A binder for this site on Immunity protein 50, from a Phyllobacterium polymorphic toxin system, has to solve two chemical problems at once. It must cover a helical stretch of exposed hydrophobic side chains, and it must accommodate the charged and polar groups around them, which give up water only at a cost. The binder here is a nanobody. All structures and outcomes below are computed rather than measured, and real binding may differ.

The target sequence is: MIDNSQEYFSIKGIEYKGRFELNEIHDDQNGFLVIIEDENKVIYRIEWPEWVLSYRKCDESDRLLLIGELSEKDLLQYVFVECKNSKYIKWISEQKHGIELEDSKHIIISTSNDIIDVICYELPTISIVNGN

The nanobody starts as: QVQLVESGGRLVQTGGSLRLSCAASGDTSSIKPMGWFRQAPGKEREFVAAISSLLGPTYYADSVAGRFTISRDNAKNTVALQMNSLKPEDTAIYYCAALADAVSLPYEIYWGQGTQVTVSS

Co-folded model of the target and the binder:
């Protein structure tokens, strides 16, 4: 029996918890940057300094499937979740004529207003900036 | 708090049709998408269908696409699941789910108590 189900896990080293809002997404020559803000107006910069392979942003209202699965695994408190056996990675592989994306990661950033999926080879660097 | 109450589950024959309903009560102003999950004996709960409150898009699991239709009445805070061409594999407890805003978490998901659907061969 082949199990093609996506699996979700918290990410050691970036186990941030709580309610955040998405402020900005930047994809330019300086890399990929996601800026999120917690309930105390503290700004978090989530950076990939070179590039990411792919990303997508969806309204949370369109992701009940994901949120239900995270609830089943007791993962709703986490901002960052990794998806194993990612259907998104498989879709990208199909676009590359079946070229395997060895060692790629599917990172999910959960915010109250948006969900961002990022396909990357390295975990991001997270820095905290007081955003006034 | 949100309470969800499912109704409509019963025994039906293979090839039959059934309509499930779910009513939301309580603090319903914060509800965004609503949908259905199901759990067969000895299996994990799985996604069936969802409908967004914002744009009205619908989403279906591959196993039910083309056979099930989800609809929503925002004025009554109800969601319905029309199930056609039922198969024995559709036998499960069907749970209504609603996603709402949360204070200290990104989301809060509410579950109903479930309604049993049994499809006889």
């Amino acid at each position: 029996m082949i199990d093609n189900s996506q699996e979700y896990f918290s990410i050691k080293g970036i186990e941030y918890k709580g309610r955040f809002e998405l402020n900005e997404i930047h994809d330019d020559q300086n890399g990929f940057l996601v800026i999120i803000e917690d309930e105390n107006k503290v700004i978090y910069r989530i950076e990939w300094p070179e590039w990411v392979l792919s990303y997508r942003k969806c309204d949370e209202s369109d992701r009940l499937l994901l949120i239900g699965e995270l609830s089943e695994k007791d993962l709703l408190q986490y901002v960052f979740v990794e998806c194993k056996n990612s259907k998104y990675i498989k879709w990208i592989s199909e676009q590359k004529h079946g070229i395997e994306l060895e060692d790629s990661k599917h990172i999910i950033i959960s915010t109250s207003n948006d969900i961002i999926d990022v396909i990357c080879y390295e975990l991001p660097t997270i820095s905290i900036v007081n955003g006034n | 708090q949100v309470q969800l109450v499912e109704s409509g589950g019963r025994l039906v024959q293979t090839g039959g049709s059934l309509r499930l309903s779910c009513a939301a009560s309580g603090d319903t102003s914060s509800i965004k998408p609503m949908g259905w999950f199901r759990q067969a004996p000895g299996k994990e709960r799985e996604f069936v269908a969802a409908i967004s409150s914002l744009l009205g898009p619908t989403y279906y699991a591959d196993s039910v696409a083309g056979r099930f239709t989800i609809s929503r009445d925002n004025a009554k805070n109800t969601v319905a699941l029309q199930m056609n061409s039922l198969k024995p594999e559709d036998t499960a407890i069907y749970y209504c789910a609603a996603l709402a805003d949360a204070v200290s978490l990104p989301y809060e998901i509410y579950w109903g108590q479930g309604t049993q659907v049994t499809v006889s061969s």

Numbering runs sequentially along each chain and follows no antibody scheme. In the starting model, the nanobody's Pro33, Phe37, Phe47 and Ala50 cover the target's Leu64 and Leu65, while its Lys32, Glu44 and Arg45 form salt bridges with the target's Glu60, Lys73 and Glu72. Its CDR3 loop reaches target residues from Arg19 to Ile115. Every replacement is in the nanobody, and each mutant is built from and compared with the reference, the best design so far.

Does A102Q+I109Q strengthen binding to the target? No, predicted binding gets much weaker. In CDR3, Ala102 hydrogen bonds through its backbone to the target's Arg19, and Ile109 lightly brushes the target's Leu64 and Leu76. The mutant cannot be placed with confidence, so its contacts are unknown. A polar glutamine may suit those leucines poorly, but either replacement could be responsible.

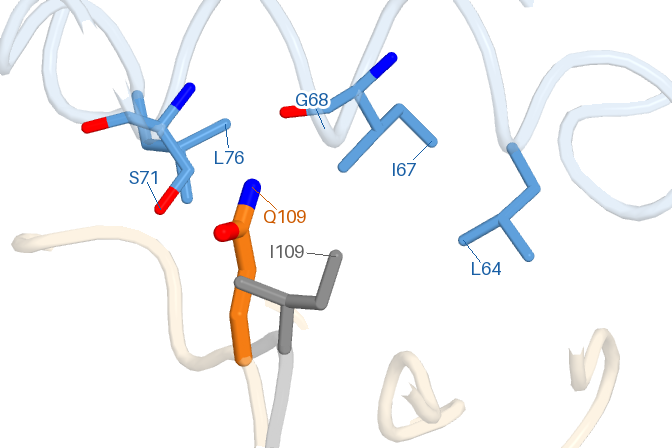
I109Q, laid onto the earlier design's pose near the target's Leu64, Ile67 and Leu76, with the old side chain gray, the new one orange and target residues blue. Here and below, any dashes link polar atoms that lie close in one sampled model; the text follows the consensus of the predictions, so the two can differ.

Following Y107P, how does the binder compare with the reference? It is predicted to bind far worse. Tyr107 in CDR3 rests against the target's Glu60, Ile67, Ser112 and Ile115 and hydrogen bonds to the backbone of Thr111. No reliable pose emerges with proline, which probably lacks the reach and the polar group to fill this pocket, and also constrains the backbone.

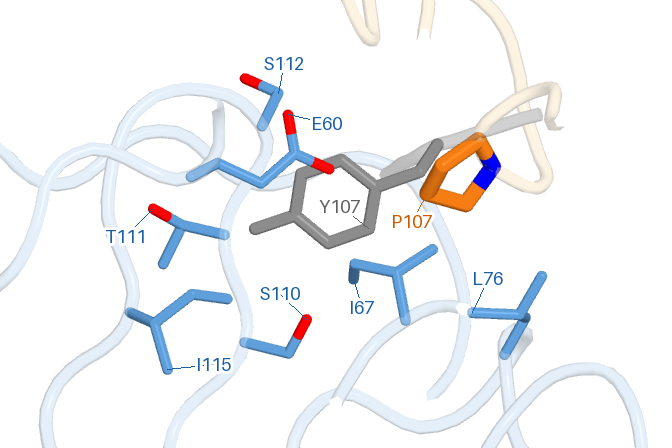
Y107P among the target's Glu60, Ile67, Thr111 and Ile115.

In which direction does P57Y move predicted binding? Downward: it deteriorates. Pro57 in CDR2 only grazes the target's Asp62, and the mutant's position is uncertain. So faint a contact does not explain the loss.

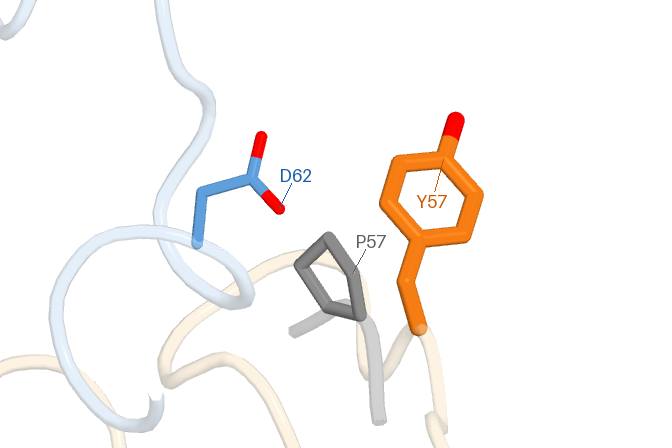
P57Y beside the target's Asp62.

Gain, loss or no change from A97L+P106Q? A predicted loss. Ala97, at the base of CDR3, lies just within reach of the target's Leu64, and Pro106 skims the target's Gly18, Arg19 and Ser110 to Ser112. The model finds no convincing complex. Leucine might crowd the helix, or the loop might miss the stiffness of proline.

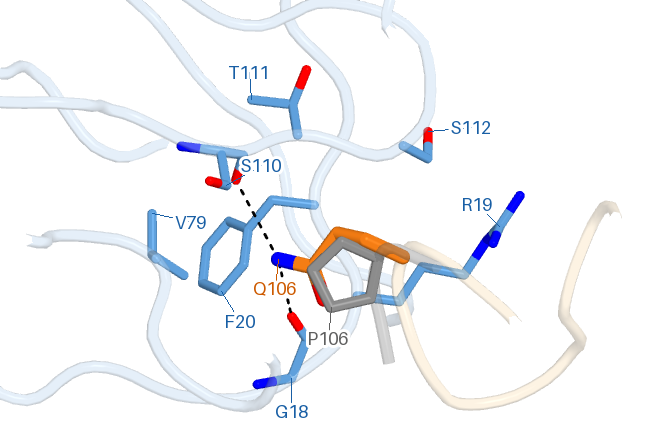
P106Q near the target's Gly18, Arg19 and Ser110 to Ser112.

Can you tell whether M34P+S104G improves affinity? No, computed affinity drops sharply, and no binding mode is well supported. Met34 in CDR1 has only marginal contact with the target's Leu64, as does Ser104 in CDR3 with the target's Gly18 and Arg19. Proline removes a backbone hydrogen bond donor and glycine adds flexibility, so the harm may lie in the nanobody's own shape.

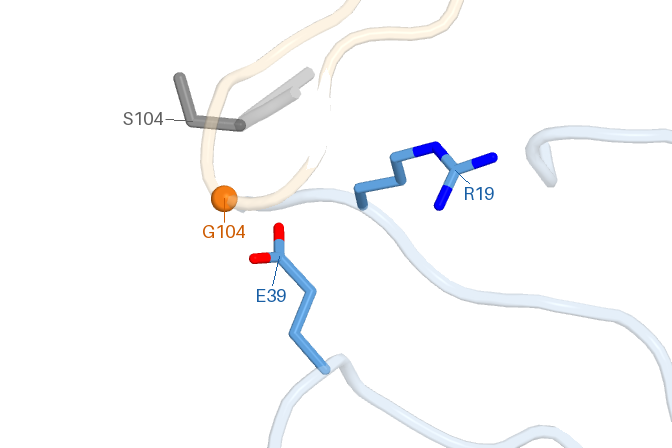
S104G near the target's Arg19 and Glu39.

Does Y107H strengthen binding? Yes, predicted binding is stronger, and this mutant becomes the reference. Histidine gives up tyrosine's bond to the backbone of the target's Thr111, but hydrogen bonds to Glu60 and Ser110 while still lying against Ile67 and Ile115. Its smaller ring, with nitrogens that can donate or accept, seems well matched to this partly polar pocket. Nearby, the nanobody's Ile109 settles against the target's Ile67, and its Trp111 gains a hydrogen bond to the target's Ser71.

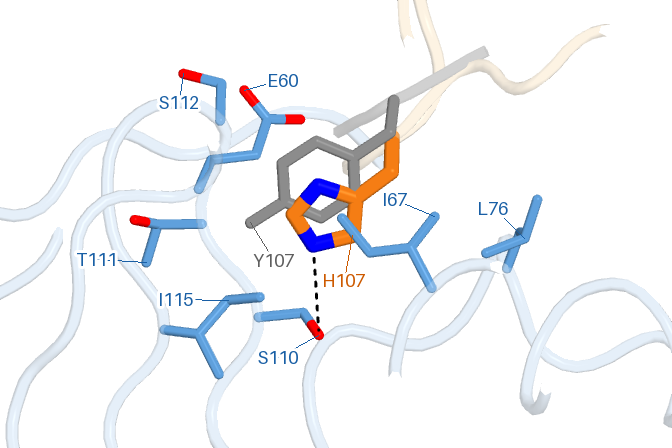
Y107H among the target's Glu60, Ile67, Ser110 and Ile115.

Following A97M+I109R, how does the binder compare with the reference? It is expected to bind far worse, with no trustworthy pose. Ile109 in the reference leans on the target's Leu64 and Ile67, an unpromising place for arginine's charge. Methionine also adds bulk where Ala97 just reaches the same leucine, so the blame cannot be divided.

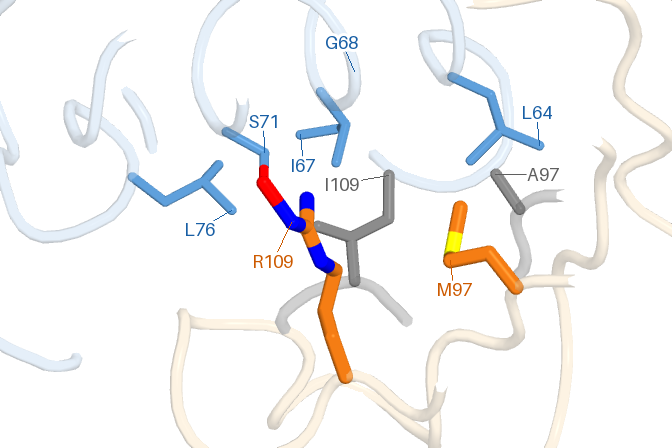
I109R and A97M near the target's Leu64, Ile67 and Leu76.

Which way does predicted binding go with A102L+S104Y? Steeply downward. Ala102 offers its backbone to the target's Arg19, and Ser104 sits at the fringe of the target's Gly18, Arg19 and Glu39. The mutant's placement is unresolved, but two larger side chains could plausibly distort this turn of CDR3.

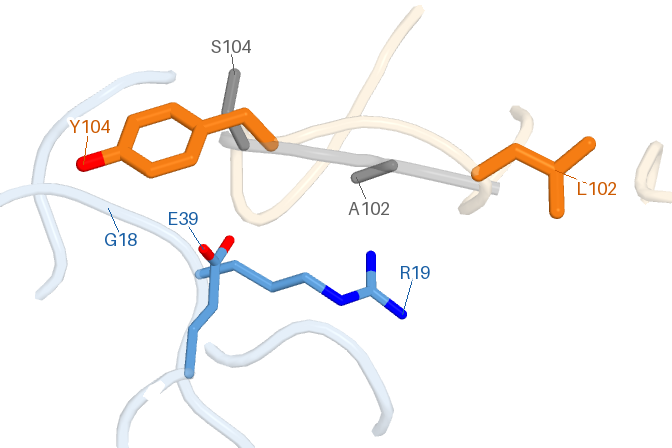
S104Y and A102L near the target's Gly18, Arg19 and Glu39.

Gain, loss or no change from S52G+P106Y? A large predicted loss, without a dependable complex to inspect. Ser52 in CDR2 hardly meets the target's Ser61 and Asp62, whereas Pro106 now nestles against the target's Gly18, Gln77 and Ser110. Tyrosine may fit that spot badly, although a glycine loosening CDR2 could also contribute.

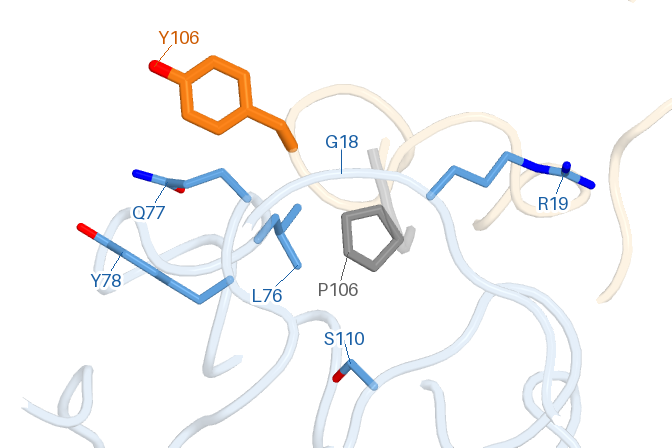
P106Y, laid onto the earlier design's pose near the target's Gly18, Gln77 and Ser110.

Would you expect P33T+L55F to improve affinity? Yes, modelled affinity improves greatly, and both replacements pass into the reference. Pro33 in CDR1 simply rests on the target's Ser61 and Leu64. Threonine keeps the leucine contact and adds a hydrogen bond to the backbone of Ser61, as suits a side chain with both a methyl and a hydroxyl. Position 55 in CDR2 has no consistent target contact before or after. The backbone bond to the target's Arg19 also shifts from the nanobody's Ala102 to Val103. Thr33 offers the more visible explanation, but is not tested alone.

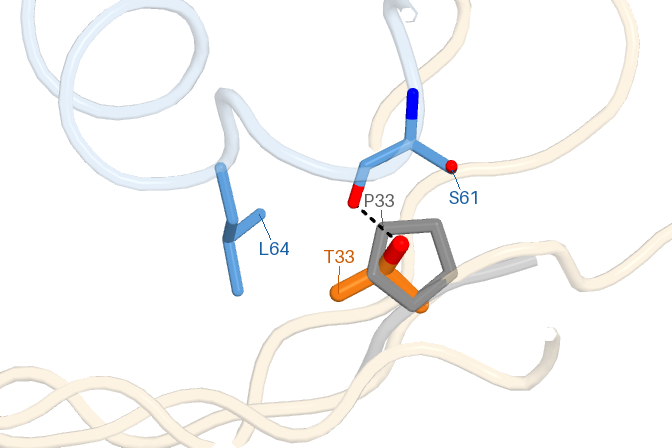
P33T beside the target's Ser61 and Leu64.

Does V103S strengthen binding? No, predicted binding stays about the same, and the reference keeps Val103. Both residues hydrogen bond to the target's Arg19 through the CDR3 backbone, which probably explains why the side chain can change with so little effect.

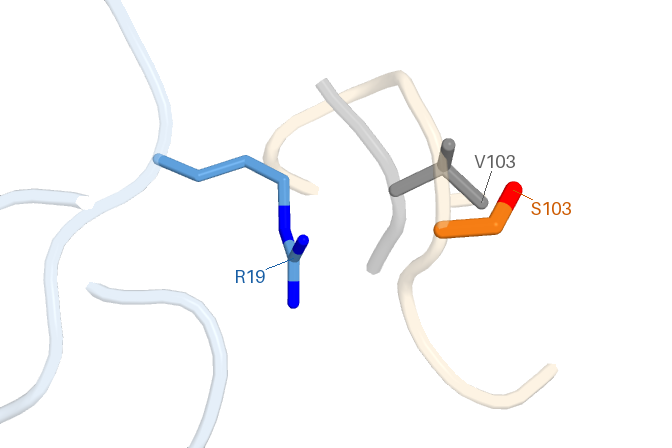
V103S beside the target's Arg19.

Following S52K+L105A, how does the binder compare with the reference? It is predicted to bind better, and takes over as the reference. Ser52 has no lasting target contact by this stage, but lysine reaches far enough to hydrogen bond with the target's Ser61 and form a salt bridge with Asp62. Position 105 in CDR3 only brushes the target's Arg19, as either leucine or alanine. The new charge pairing is the likelier cause, though the replacements arrive together.

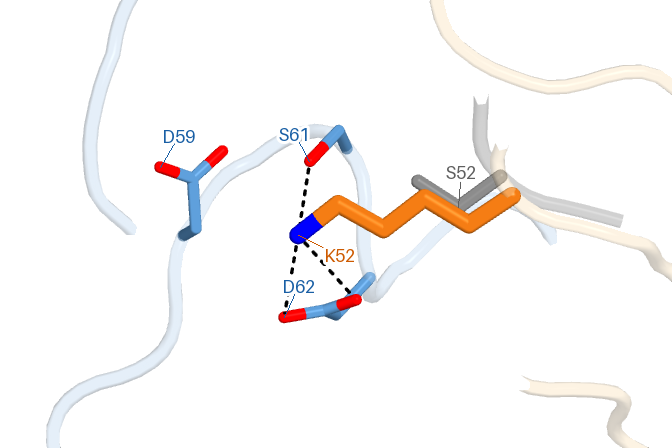
S52K near the target's Asp59, Ser61 and Asp62.

In which direction does G35D+L99V shift predicted binding? Far downward, and the pose becomes uncertain. Gly35 in CDR1 lies at the edge of the target's Leu64, while Leu99 in CDR3 spans the target's Glu60, Leu64 and Ile67. Aspartate would put a charge beside a hydrophobic surface, and the shorter valine may fail to cover it.

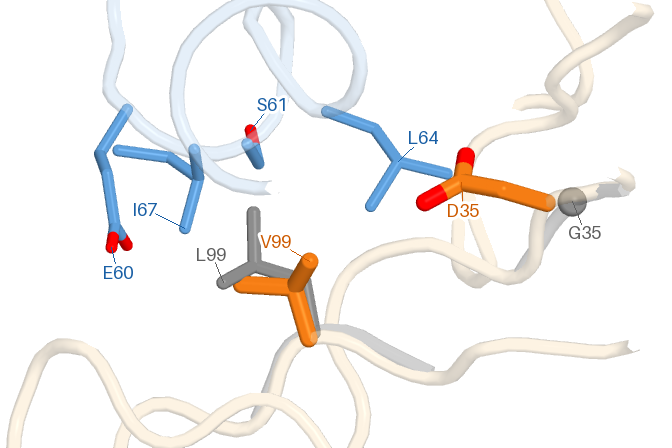
L99V and G35D, laid onto the earlier design's pose near the target's Glu60, Leu64 and Ile67.

Gain, loss or no change from S104R? A large predicted loss. Like serine, arginine makes only glancing contact with the target's Arg19, but other contacts rearrange. The nanobody's Val103 and Pro106 lose their backbone bonds to the target's Arg19 and Ser112, and its Leu99 leaves the target's Leu64. New contacts, including a restored bond from the nanobody's Ala102 to Arg19, apparently do not compensate. Charge repulsion may contribute, but glycine and tyrosine here also appear in much poorer mutants, suggesting that serine helps shape the loop.

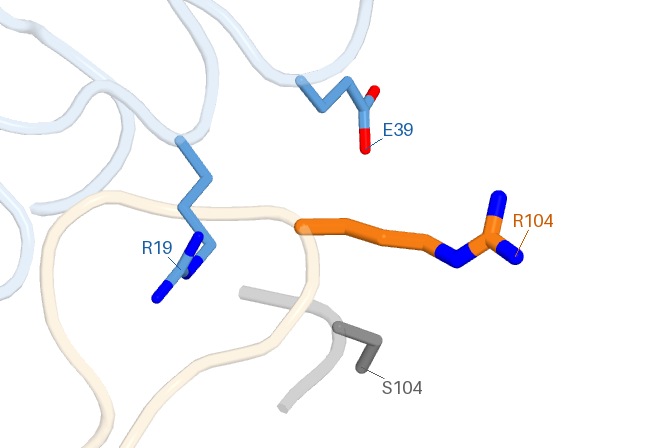
S104R near the target's Arg19 and Glu39.

Can you say whether Y59K+P106S improves affinity? No, expected affinity falls a long way, and the model cannot settle on a pose. Tyr59 in CDR2 hydrogen bonds to the target's Asp62, while Pro106 touches the target's Gly18 and bonds through its backbone to Ser112. Lysine could in principle pair with the aspartate, but that may not make up for losing an aromatic ring, the proline's rigidity, or both.

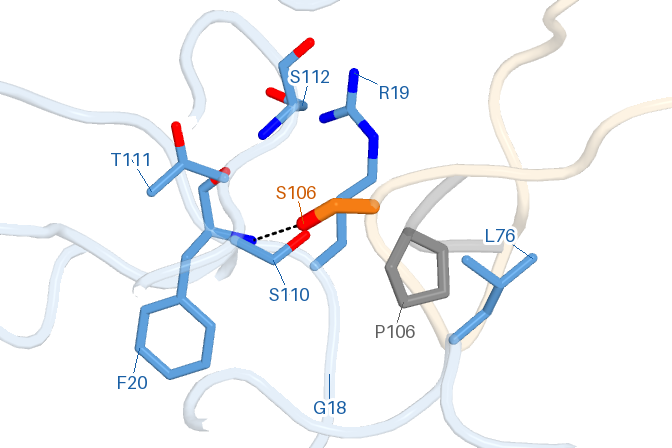
P106S near the target's Gly18, Ser110 and Ser112.

Does G35T strengthen binding? No, predicted binding is much weaker, with no credible placement. Gly35 makes scant contact with the target's Leu64, yet this single replacement is enough. Together with the earlier aspartate mutant, it suggests that there is little room for a side chain here.

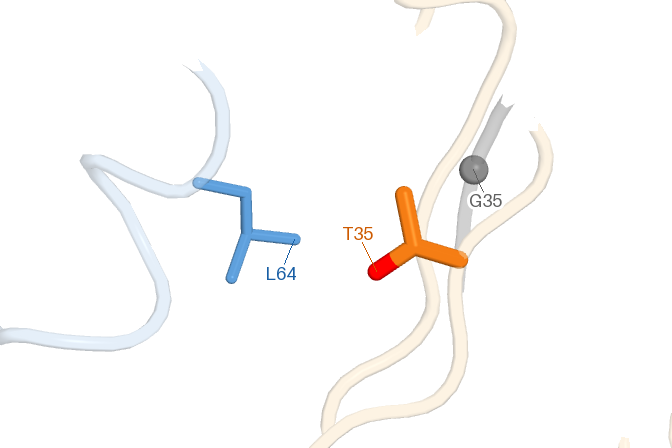
G35T beside the target's Leu64.

Following P57L+A105Q, how does the binder compare with the reference? It is computed to bind better, and both replacements are kept. Ala105 only skims the target's Arg19, whereas the longer glutamine lies against the target's Leu76. Neither proline nor leucine at 57 holds a target contact. Elsewhere, the nanobody's Lys32 gains a bond to the backbone of the target's Ser112, and its Phe37 and Phe47 each now cover both Leu64 and Leu65 of the target. Its Tyr59 loses the bond to the target's Asp62, and its Leu99 slips off Leu64. The benefit may reflect this resettling as much as either new side chain.

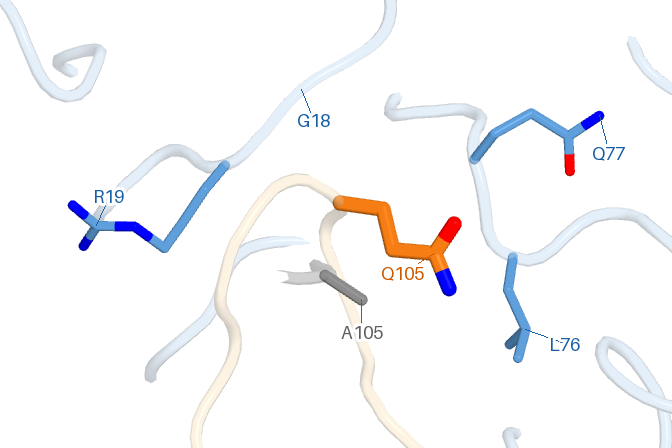
A105Q near the target's Arg19, Leu76 and Gln77.

Which way does Y59A+H107N move predicted binding? Sharply downward. Tyr59 in the reference lies against the target's Asp62 and Leu64 and hydrogen bonds to the backbone of Ser61 and Leu64, while alanine maintains no contact. Asn107 still touches the target's Glu60 and Ile67 and bonds to the backbone of Thr111, but lacks histidine's bonds to Glu60 and Ser110 and its contacts with Leu76 and Ile115. Both replacements strip away interactions, so both may contribute.

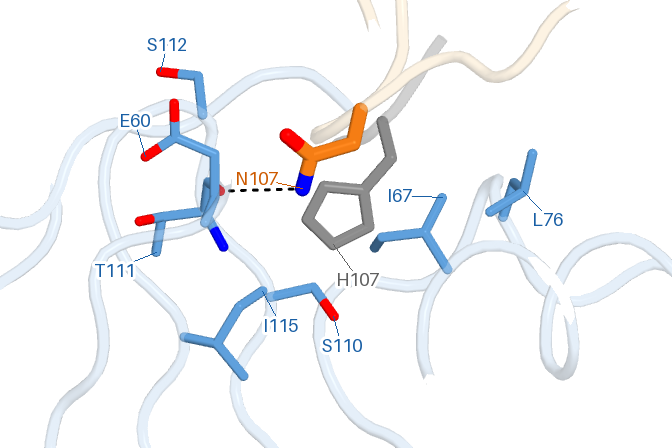
H107N among the target's Glu60, Ile67, Ser110 and Thr111.

The best design overall carries P33T+S52K+L55F+P57L+A105Q+Y107H. It has a confidently modelled interface and is predicted to bind far better than the starting nanobody.

Its sequence is: QVQLVESGGRLVQTGGSLRLSCAASGDTSSIKTMGWFRQAPGKEREFVAAIKSLFGLTYYADSVAGRFTISRDNAKNTVALQMNSLKPEDTAIYYCAALADAVSQPHEIYWGQGTQVTVSS

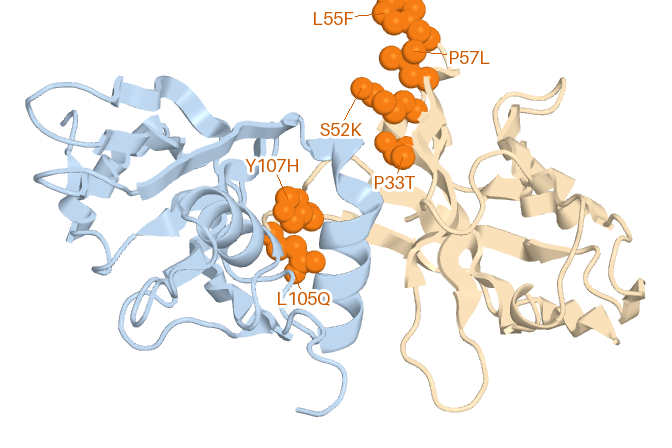
The final complex, with the target pale blue, the binder pale orange and the side chains that differ from the start as orange spheres.

The predictions favor a binder that covers the target's Leu64, Leu65 and Ile67 with nonpolar side chains, here Phe37, Phe47, Ala50, Leu99 and Ile109. Around that core, they favor the nanobody's Lys32 and Lys52 opposite the target's Glu60 and Asp62, and its Glu44 opposite the target's Lys73. Side chains that both pack and hydrogen bond suit the border, with the nanobody's Thr33 and Tyr59 along the helix and its His107 between the target's Glu60, Ile67 and Ser110. Of the retained replacements, only that histidine is tested alone.

The models also favor leaving the nanobody's Gly35 and Ser104 as they are, despite their slight contacts, and avoiding tyrosine at 57 and proline at 107. Less certainly, since the evidence comes from paired replacements, they favor keeping Pro106, keeping alanine at 97 and 102, and avoiding polar or charged residues at 109. Position 103, which meets the target's Arg19 through its backbone, accepts valine or serine about equally.